An antibody Fv against a pyridoxamine 5'-phosphate oxidase N-terminal domain-containing protein

An arginine, with its long hydrocarbon stem and positively charged tip, stood on a helix of the target, a pyridoxamine 5'-phosphate oxidase N-terminal domain-containing protein. Alanines, serines and acidic residues shared that helix, and a loop containing two consecutive prolines followed it.

The target sequence was: MPAGHRDTQGWPLSPEIEKFLAADGQGILTTLRPDGTLHSVPVSFTWDSEARLARVMTVGMSKKARNLVQAPGGRVSLCQRDNISSWVTLEGTGTVHDDAERLADGSRRYSERYGKDWLNPPNPVVIEIAVDRVMSRNV

The heavy and light variable domains of the starting binder were: VH: QVQLVQSGAEVKKPGASVKVSCKASGYKFTTAIMHWVRQAPGQGLEWMGRIWADDGFTKYAPRLQDRVTMTRDTSTSTVYMELSSLRSEDTAVYYCARWSVLNDEYWGQGTTVTVSS VL: DVVMTQSPLSLPVTLGQPASISCKSSQSLESDEGYNGLNWFQQRPGQSPRRLIYWGSYRDSGVPDRFSGSGSGTDFTLKISRVEAEDVGVYYCMQRDHFPYTFGQGTRLEIK

The two are predicted to dock like this:
């Protein structure tokens, strides 16, 4: 194991990492199932640098949302890579919300990043990841 | 009781501009996207664009983007659509339509704009 | 732009009989979550449009259960199980998955 932290980033994040997270791209979100096994799926997400918060718009019945409801404040990992060798991983604590203000904020941020609106499906939720560790390479 | 009340009918000459207002009530203005849709006489519906009420972030239909401007005034809960360089084919009923993040949708009563020489 | 094609464009129907309207999109409207960004609207004579169906199949509040939406991807259908006099009007499909948002041409429903 490397000293564990050669790729670990300090705060504030570099402009290069901020640009990487703002450009078009998806991440792989990993959450923990109740039985302790991992669940990983591709997600669209947004990065809020000021709040140190990543947001994932989804539905309440999705496995990623249910995993976090069943273990409130659980650790999650969200990794975005390009098609070459660059990547950024955001790690932190995930929570699930369905209030109108958080849904509106998440949907607006989605529109800004991806150039299309995320229209709320039935039973919409936002997963908020309070990021406390960032790792990256070749960014 | 969500309500969207639009400004009254307009008659304009080609080359002029028109600005239609849409005043919202009955909900938190900043949680919604306001869309504009028009309908020429005897024709179908055409989406013109939309604006986020909270920060004014817009997207416009590409065929109109050089002539349309959407703005809002959060203090009066009002959205505006301005269409410039008017042509006779811009004669239509102009609707505002509101989406909430809870998937409700409401429409204004429509504003008739007539462009004639 | 995503082209939305409705058929038929004119639909005369006898009271009490079923009606069916087709809507086809030039691109898939299915989201990563499996929902379809397809709405159906009714416009009664002299009125603003009214949403009937959203996300392909969900009935809006206050819409009678004789209206139903189905389909996925590129092929969608609005059905009215028993047409009533108040159903007269023009029906539009609309996609909300790709900018710019686009409507079908409309289907005019009339009572014979």
């Amino acid at each position: 194991m490397p000293a564990g932290h050669r790729d670990t980033q300090g705060w504030p994040l570099s402009p290069e990492i901020e640009k990487f997270l703002a450009a078009d791209g998806q991440g792989i979100l990993t959450t923990l199932r109740p039985d302790g096994t991992l669940h990983s799926v591709p997600v669209s997400f947004t990065w809020d640098s000021e709040a140190r918060l990543a947001r994932v718009m989804t539905v309440g019945m999705s496995k990623k949302a249910r995993n976090l409801v069943q273990a409130p404040g659980g650790r999650v990992s969200l990794c975005q890579r390009d098609n070459i060798s660059s990547w950024v991983t955001l790690e932190g604590t995930g929570t699930v919300h369905d209030d109108a203000e958080r849904l509106a904020d998440g949907s607006r941020r989605y529109s800004e990043r991806y150039g299309k609106d995320w229209l709320n499906p039935p039973n919409p939720v936002v997963i908020e990841i309070a990021v406390d560790r960032v790792m990256s390479r070749n960014v | 009781q969500v309500q969207l009340v639009q400004s009254g009918a307009e008659v304009k000459k080609p080359g002029a501009s028109v600005k239609v207002s849409c005043k919202a009530s009955g909900y938190k203005f900043t949680t919604a996207i306001m869309h504009w849709v028009r309908q020429a006489p005897g024709q179908g519906l055409e989406w013109m664009g939309r604006i986020w009420a909270d920060d004014g972030f817009t997207k416009y239909a590409p065929r109109l983007q050089d002539r349309v401007t959407m703005t809002r005034d959060t203090s009066t809960s009002t959205v505006y659509m301005e269409l410039s360089s008017l042509r006779s084919e811009d004669t239509a009923v102009y609707y505002c339509a509101r989406w909430s993040v809870l998937n409700d949708e409401y429409w204004g009563q429509g504003t008739t704009v007539t462009v004639s020489s | 732009d995503v082209v939305m094609t409705q058929s038929p464009l004119s639909l005369p129907v006898t009271l009490g009989q079923p009606a069916s309207i087709s809507c086809k999109s030039s691109q898939s409207l299915e989201s990563d979550e499996g929902y379809n960004g397809l709405n159906w609207f009714q416009q009664r004579p002299g009125q603003s449009p009214r949403r009937l169906i959203y996300w392909g199949s969900y009935r809006d509040s206050g819409v009678p259960d004789r209206f139903s939406g189905s389909g996925s991807g590129t092929d969608f259908t609005l059905k009215i199980s028993r047409v009533e006099a108040e159903d007269v009007g023009v029906y539009y499909c609309m996609q909300r998955d790709h900018f710019p948002y686009t409507f079908g041409q409309g289907t005019r429903l009339e009572i014979k």

All structures and effects on binding were computed by a predictive model, not measured. Residues are numbered sequentially along each chain, not by an antibody convention, and binder residues are marked heavy or light. Each step applied one mutation to the working design, the best up to that point.

Step 1. Light Glu33 to Tyr gave what was predicted to be a poorer binder than the starting design. The mutation replaced a carboxylate in CDR-L1 with a neutral aromatic ring. Neither version could be placed reliably on the target, so no contact accounted for the decline, and the starting sequence remained the working design.

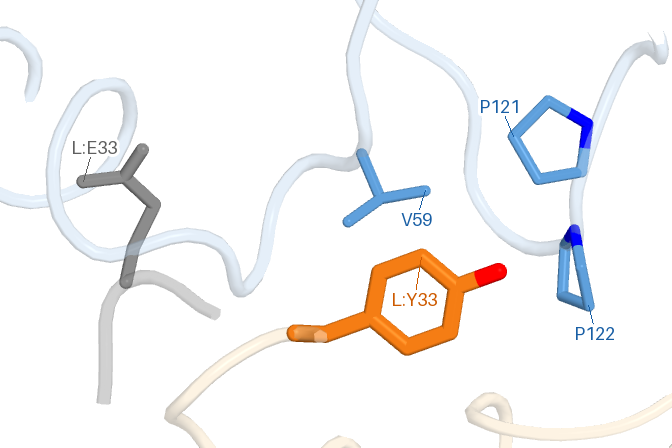
Light Glu33 to Tyr, with the old binder laid onto the new pose, showing the old side chain in gray, the new one in orange, and target Val59, Pro121 and Pro122 in blue. Only one of the repeated predictions is pictured each time, with dashes for its possible hydrogen bonds; a bond that most other predictions lack is treated as absent in the text.

Step 2. When heavy Leu102 to Phe was assessed, the binder was predicted to underperform the working design. A branched side chain in CDR-H3 became a larger, flat ring, still hydrophobic. Shape may have mattered, but the binding geometry was uncertain before and after. Leucine was kept.

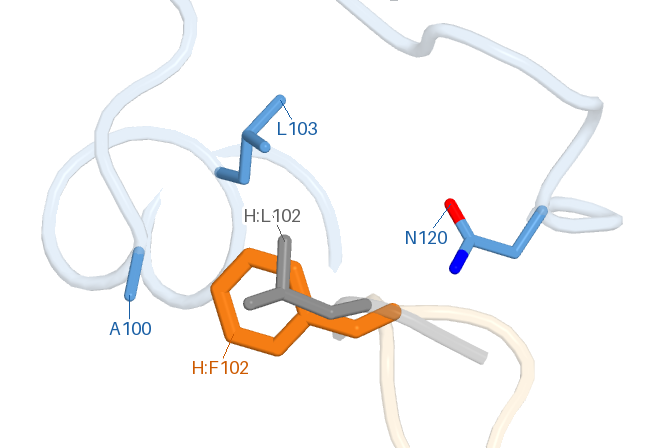
Heavy Leu102 to Phe, with target Ala100, Leu103 and Asn120.

Step 3. The computed effect of heavy Val101 to Thr was to weaken the interaction with the target. Threonine has nearly the shape of valine, with a hydroxyl in place of a methyl group. Added polarity in CDR-H3 was therefore a plausible cost, although no dependable contacts supported that reading. Valine stayed.

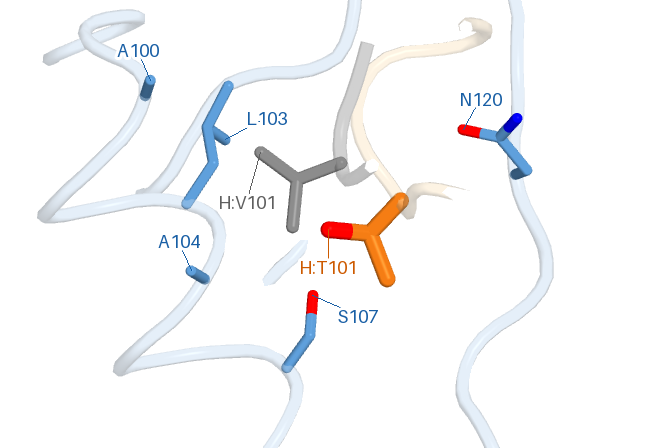
Heavy Val101 to Thr, with target Ala100, Leu103, Ala104, Ser107 and Asn120.

Step 4. With light Tyr35 to Met, the binder was expected to hold the target less tightly. CDR-L1 lost a rigid ring and its hydroxyl in exchange for a flexible thioether. Both complexes were too uncertain to show which loss mattered, and tyrosine was retained.

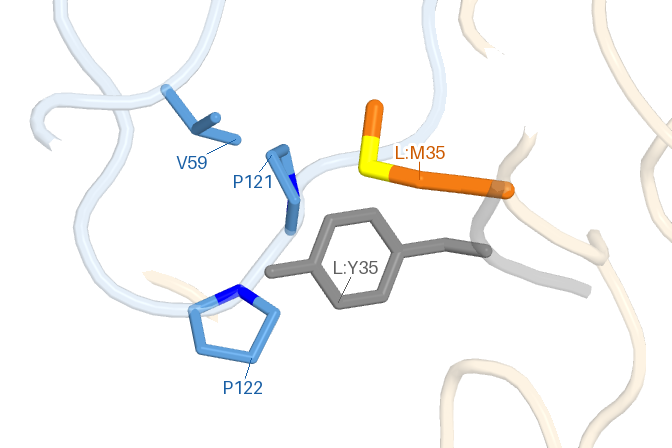
Light Tyr35 to Met, with target Val59, Pro121 and Pro122.

Step 5. Heavy Val101 to Leu made a likely poorer binder than the working design, according to the prediction. This CDR-H3 position stayed hydrophobic but grew longer and branched farther from the backbone. Together with the threonine result, this suggested that both the shape and the nonpolar surface of valine were useful, though no trustworthy pose confirmed it. The mutation was dropped.

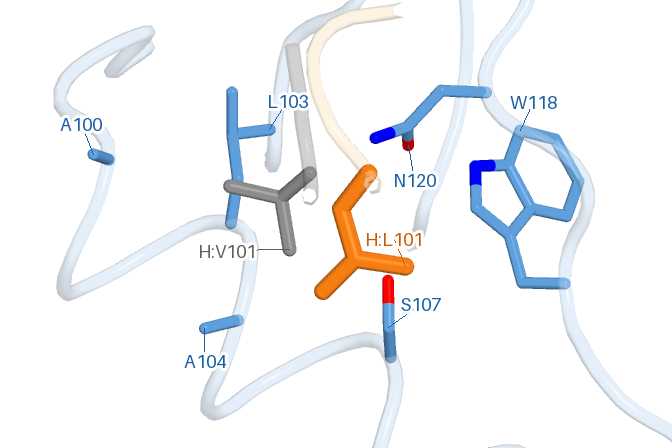
Heavy Val101 to Leu, with target Ala100, Leu103, Ala104, Ser107, Trp118 and Asn120.

Step 6. On assessment of light Phe99 to Ser, the modelled binder fell behind the working design. A broad hydrophobic ring in CDR-L3 shrank to a small polar group. With the binder's placement unresolved, the loss could not be traced to a target residue. Phenylalanine remained.

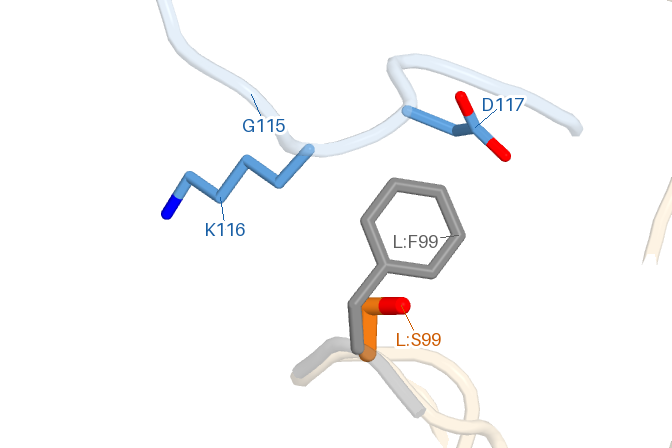
Light Phe99 to Ser, with target Gly115, Lys116 and Asp117.

Step 7. The main consequence of heavy Trp52 to Glu was a weaker predicted interaction. In CDR-H2, a large indole gave way to a carboxylate, which offers little nonpolar surface and is costly to remove from water. Either property might have contributed, but neither design had a well-defined pose. The working design was unchanged.

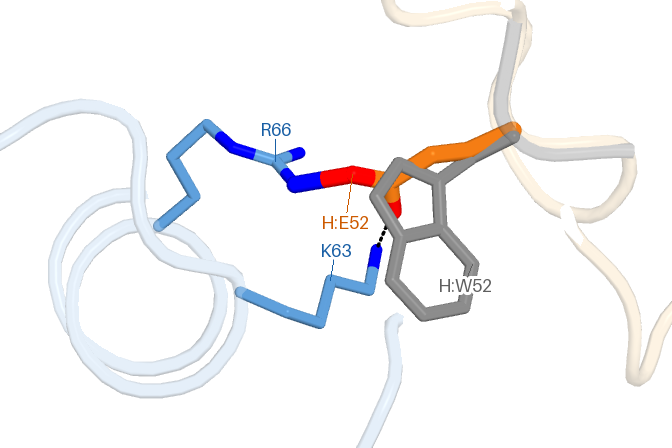
Heavy Trp52 to Glu, with the old binder laid onto the new pose and target Lys63 and Arg66 drawn.

Step 8. With light Phe99 to Arg, the binder appeared in the model to bind less tightly. Unlike serine, arginine preserved bulk in CDR-L3, but it was flexible and charged. The two results hinted that a hydrophobic ring suited this position, an inference made without reliable contacts. Phenylalanine was again kept.

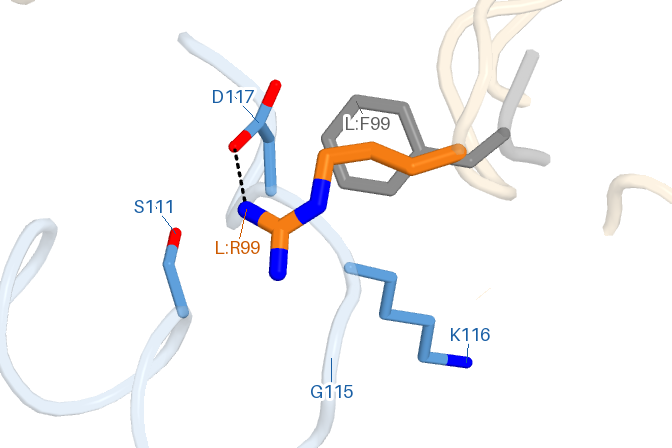
Light Phe99 to Arg, with target Ser111, Gly115, Lys116 and Asp117.

Step 9. Heavy Phe57 to His yielded a binder computed to be poorer than the working design. The ring at this CDR-H2 position became smaller and more polar. Neither version settled convincingly on the target, leaving the cause open, and the mutation was set aside.

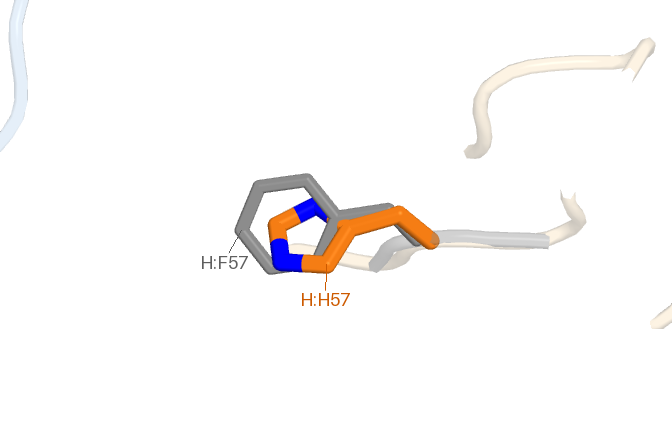
Heavy Phe57 to His, with the old binder laid onto the new pose and no target residue near enough to be drawn.

Step 10. When heavy Trp52 to Phe was assessed, the binder was predicted to outperform the working design by a wide margin. With tryptophan there had been no credible pose; now the CDR-H2 phenylalanine lay against Ser107, Arg108 and Ser111 of the target helix. Small serines can let a ring approach a helix closely, and an arginine stem gives it a surface to rest on. Since glutamate had fared poorly here, the position seemed to favor a hydrophobic ring more compact than indole. The mutation entered the working design.

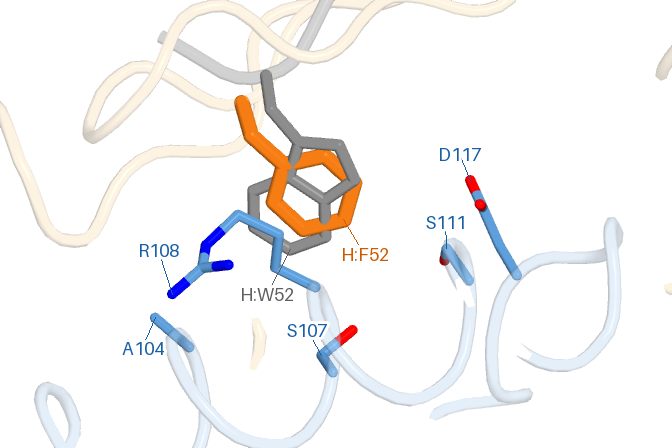
Heavy Trp52 to Phe, with target Ala104, Ser107, Arg108, Ser111 and Asp117.

Step 11. What light Asp97 to Glu did was weaken the predicted interaction. The CDR-L3 aspartate had only grazed target Leu119, and with glutamate the binder could no longer be placed with confidence. The charge was the same, which pointed to the extra length, although so faint a contact explained little. Aspartate stayed.

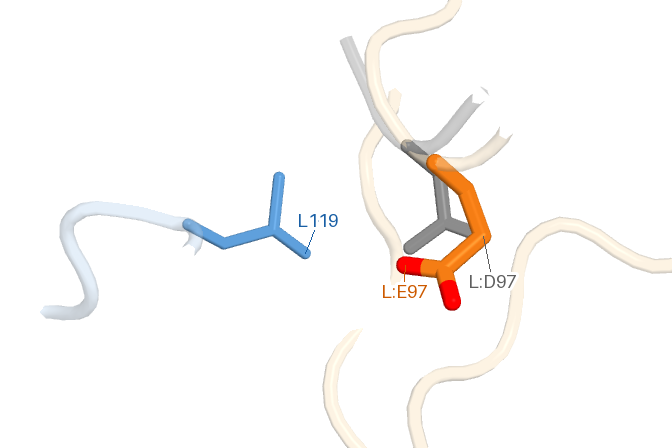
Light Asp97 to Glu, with target Leu119.

Step 12. With light Gly37 to Lys, the binder was expected to bind far less tightly. The CDR-L1 glycine had been just within reach of target Leu119, whereas the lysine variant had no reliable pose. A long, charged side chain may have crowded this hydrophobic neighbor or disturbed the binder's own loop. Glycine was retained.

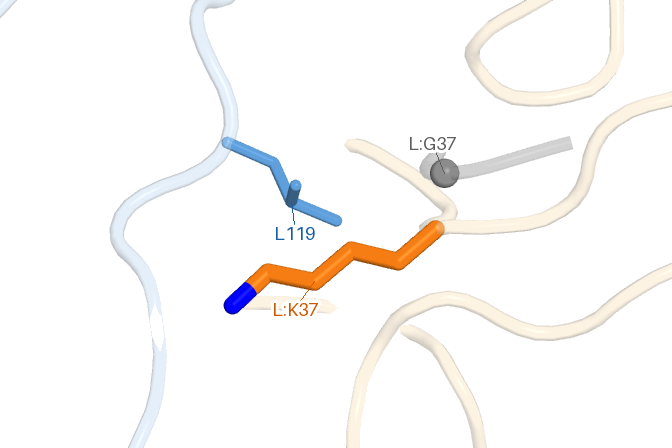
Light Gly37 to Lys, with target Leu119.

Step 13. Heavy Phe57 to Tyr gave a much poorer predicted binder than the working design. The phenylalanine had rested against target Ser111 and Glu112, and adding a hydroxyl left the whole pose uncertain. Histidine had also done worse here, on the earlier background, so the position may have tolerated polar atoms on its ring badly. The mutation was discarded.

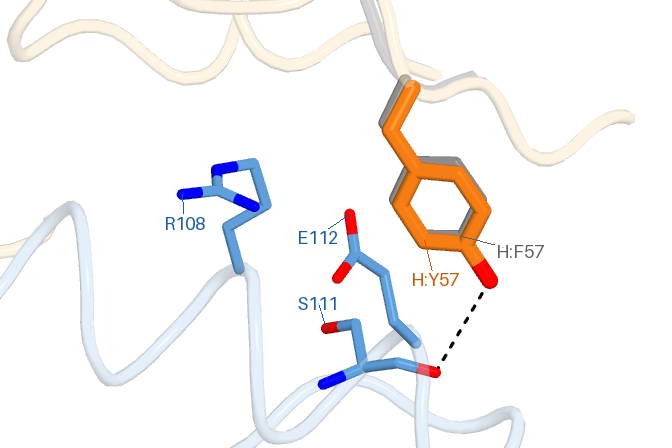
Heavy Phe57 to Tyr, with target Arg108, Ser111 and Glu112.

Step 14. Once light Gly37 to Asn was assessed, the modelled binder fell far short of the working design. The pose in which glycine brushed target Leu119 again gave way to an ill-defined one. Asparagine is neutral and shorter than lysine, so charge could not explain both results. More probably, space was scarce or the loop depended on glycine's backbone freedom. Glycine stayed in place.

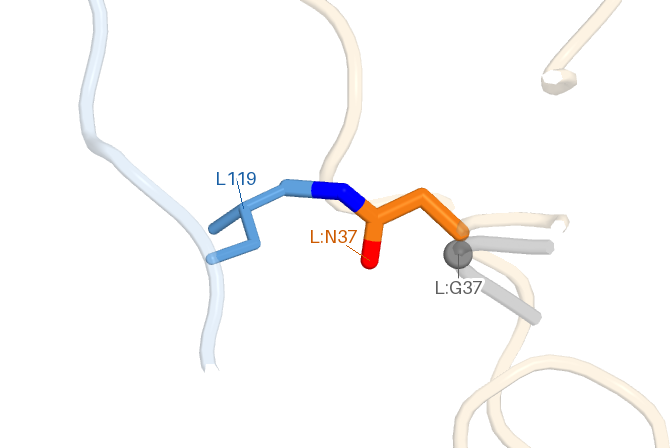
Light Gly37 to Asn, with target Leu119.

Step 15. The main consequence of heavy Asp54 to Ile was a greatly strengthened predicted interaction. The CDR-H2 aspartate had formed a salt bridge with target Arg108, and isoleucine instead nestled against that same residue. Elsewhere, heavy Asn103 gained a hydrogen bond to the backbone of target Asn120, and light Tyr54, in the framework, came to rest on target Pro122. A close approach of like charges between heavy Asp55 and target Glu112 also disappeared. Exposed salt bridges often contribute little because water competes for both partners, so nonpolar contact and a resettled interface plausibly outweighed the lost pairing. The mutation was carried forward.

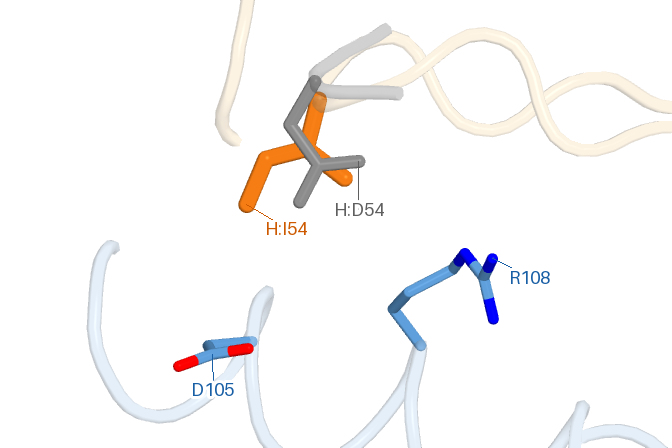
Heavy Asp54 to Ile, with target Asp105 and Arg108.

Step 16. With heavy Phe57 to Ser, the binder was computed to hold the target much less tightly. The ring had spanned target Arg108, Ser111 and Glu112, while serine scarcely reached Arg108. Heavy Val101 also lost its contact with target Ala104. Read alongside histidine and tyrosine, this suggested that a full, nonpolar ring helped seat the binder on the helix. Phenylalanine was kept.

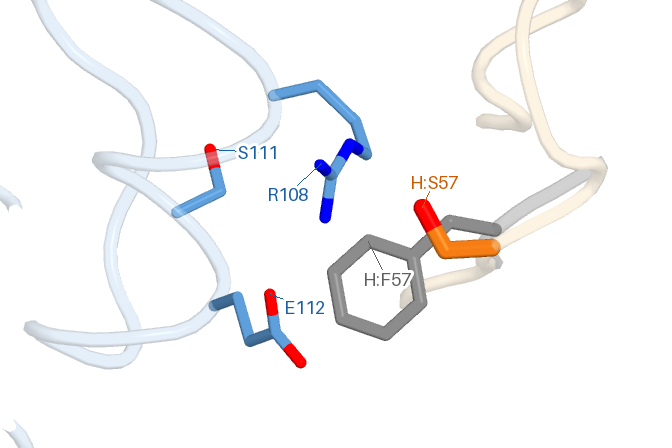
Heavy Phe57 to Ser, with target Arg108, Ser111 and Glu112.

The best design overall carried heavy Trp52 to Phe and heavy Asp54 to Ile, with the light chain unchanged. It was predicted to be a far better binder than the start, and its interface was modelled with confidence.

Its sequences were: VH: QVQLVQSGAEVKKPGASVKVSCKASGYKFTTAIMHWVRQAPGQGLEWMGRIFAIDGFTKYAPRLQDRVTMTRDTSTSTVYMELSSLRSEDTAVYYCARWSVLNDEYWGQGTTVTVSS VL: DVVMTQSPLSLPVTLGQPASISCKSSQSLESDEGYNGLNWFQQRPGQSPRRLIYWGSYRDSGVPDRFSGSGSGTDFTLKISRVEAEDVGVYYCMQRDHFPYTFGQGTRLEIK

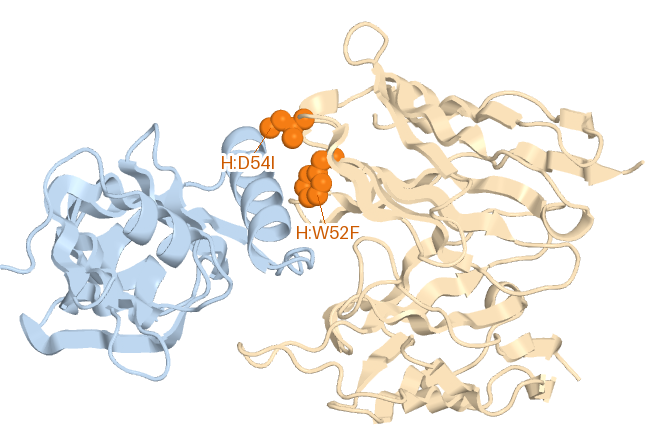
The whole final complex, with the target in pale blue, the binder in pale orange, and the side chains that differ from the start as orange spheres.

On the target helix, the predictions favored nonpolar side chains gathered around Arg108. Heavy Phe52, Ile54 and Phe57 all lay against it, while heavy Asp55 supplied a salt bridge, so the arginine had both packing and a countercharge. Phenylalanine was preferred to tryptophan or glutamate at heavy 52, isoleucine to aspartate at heavy 54, and phenylalanine to histidine, tyrosine or serine at heavy 57. Earlier in the helix, heavy Val101 met target Leu103 and Ala104, and heavy Leu102 met target Ala100. Heavy Thr31 touched target Ala100 and Glu101, and heavy Lys28 paired with that glutamate, although neither binder residue was varied.

Along the target loop, the favored design combined hydrogen bonds with aromatic contact. The backbone of heavy Ser100 and Val101 bonded to target Asn120, and heavy Asn103 bonded to the backbone of target Asn120 and Pro121. Light Trp55 covered target Leu119 through Pro122, light Tyr54 and Tyr58 leaned on that last proline, light Arg96 lay against target Leu119, and heavy Arg50 formed a salt bridge with target Asp117. None of those binder positions was tested by mutation. Light Tyr35, against target Val59, and light Phe99, against target Lys116 and Asp117, were both preferred to their nonaromatic replacements, though those comparisons preceded a reliable pose.

The predictions disfavored extra bulk at heavy 101 and 102 and a hydroxyl at heavy 101, with the same caveat, as well as tyrosine at light 33 and a longer acid at light 97. Above all, they favored plain phenyl rings at heavy 52 and 57, an aliphatic side chain at heavy 54, and glycine at light 37, beside target Leu119.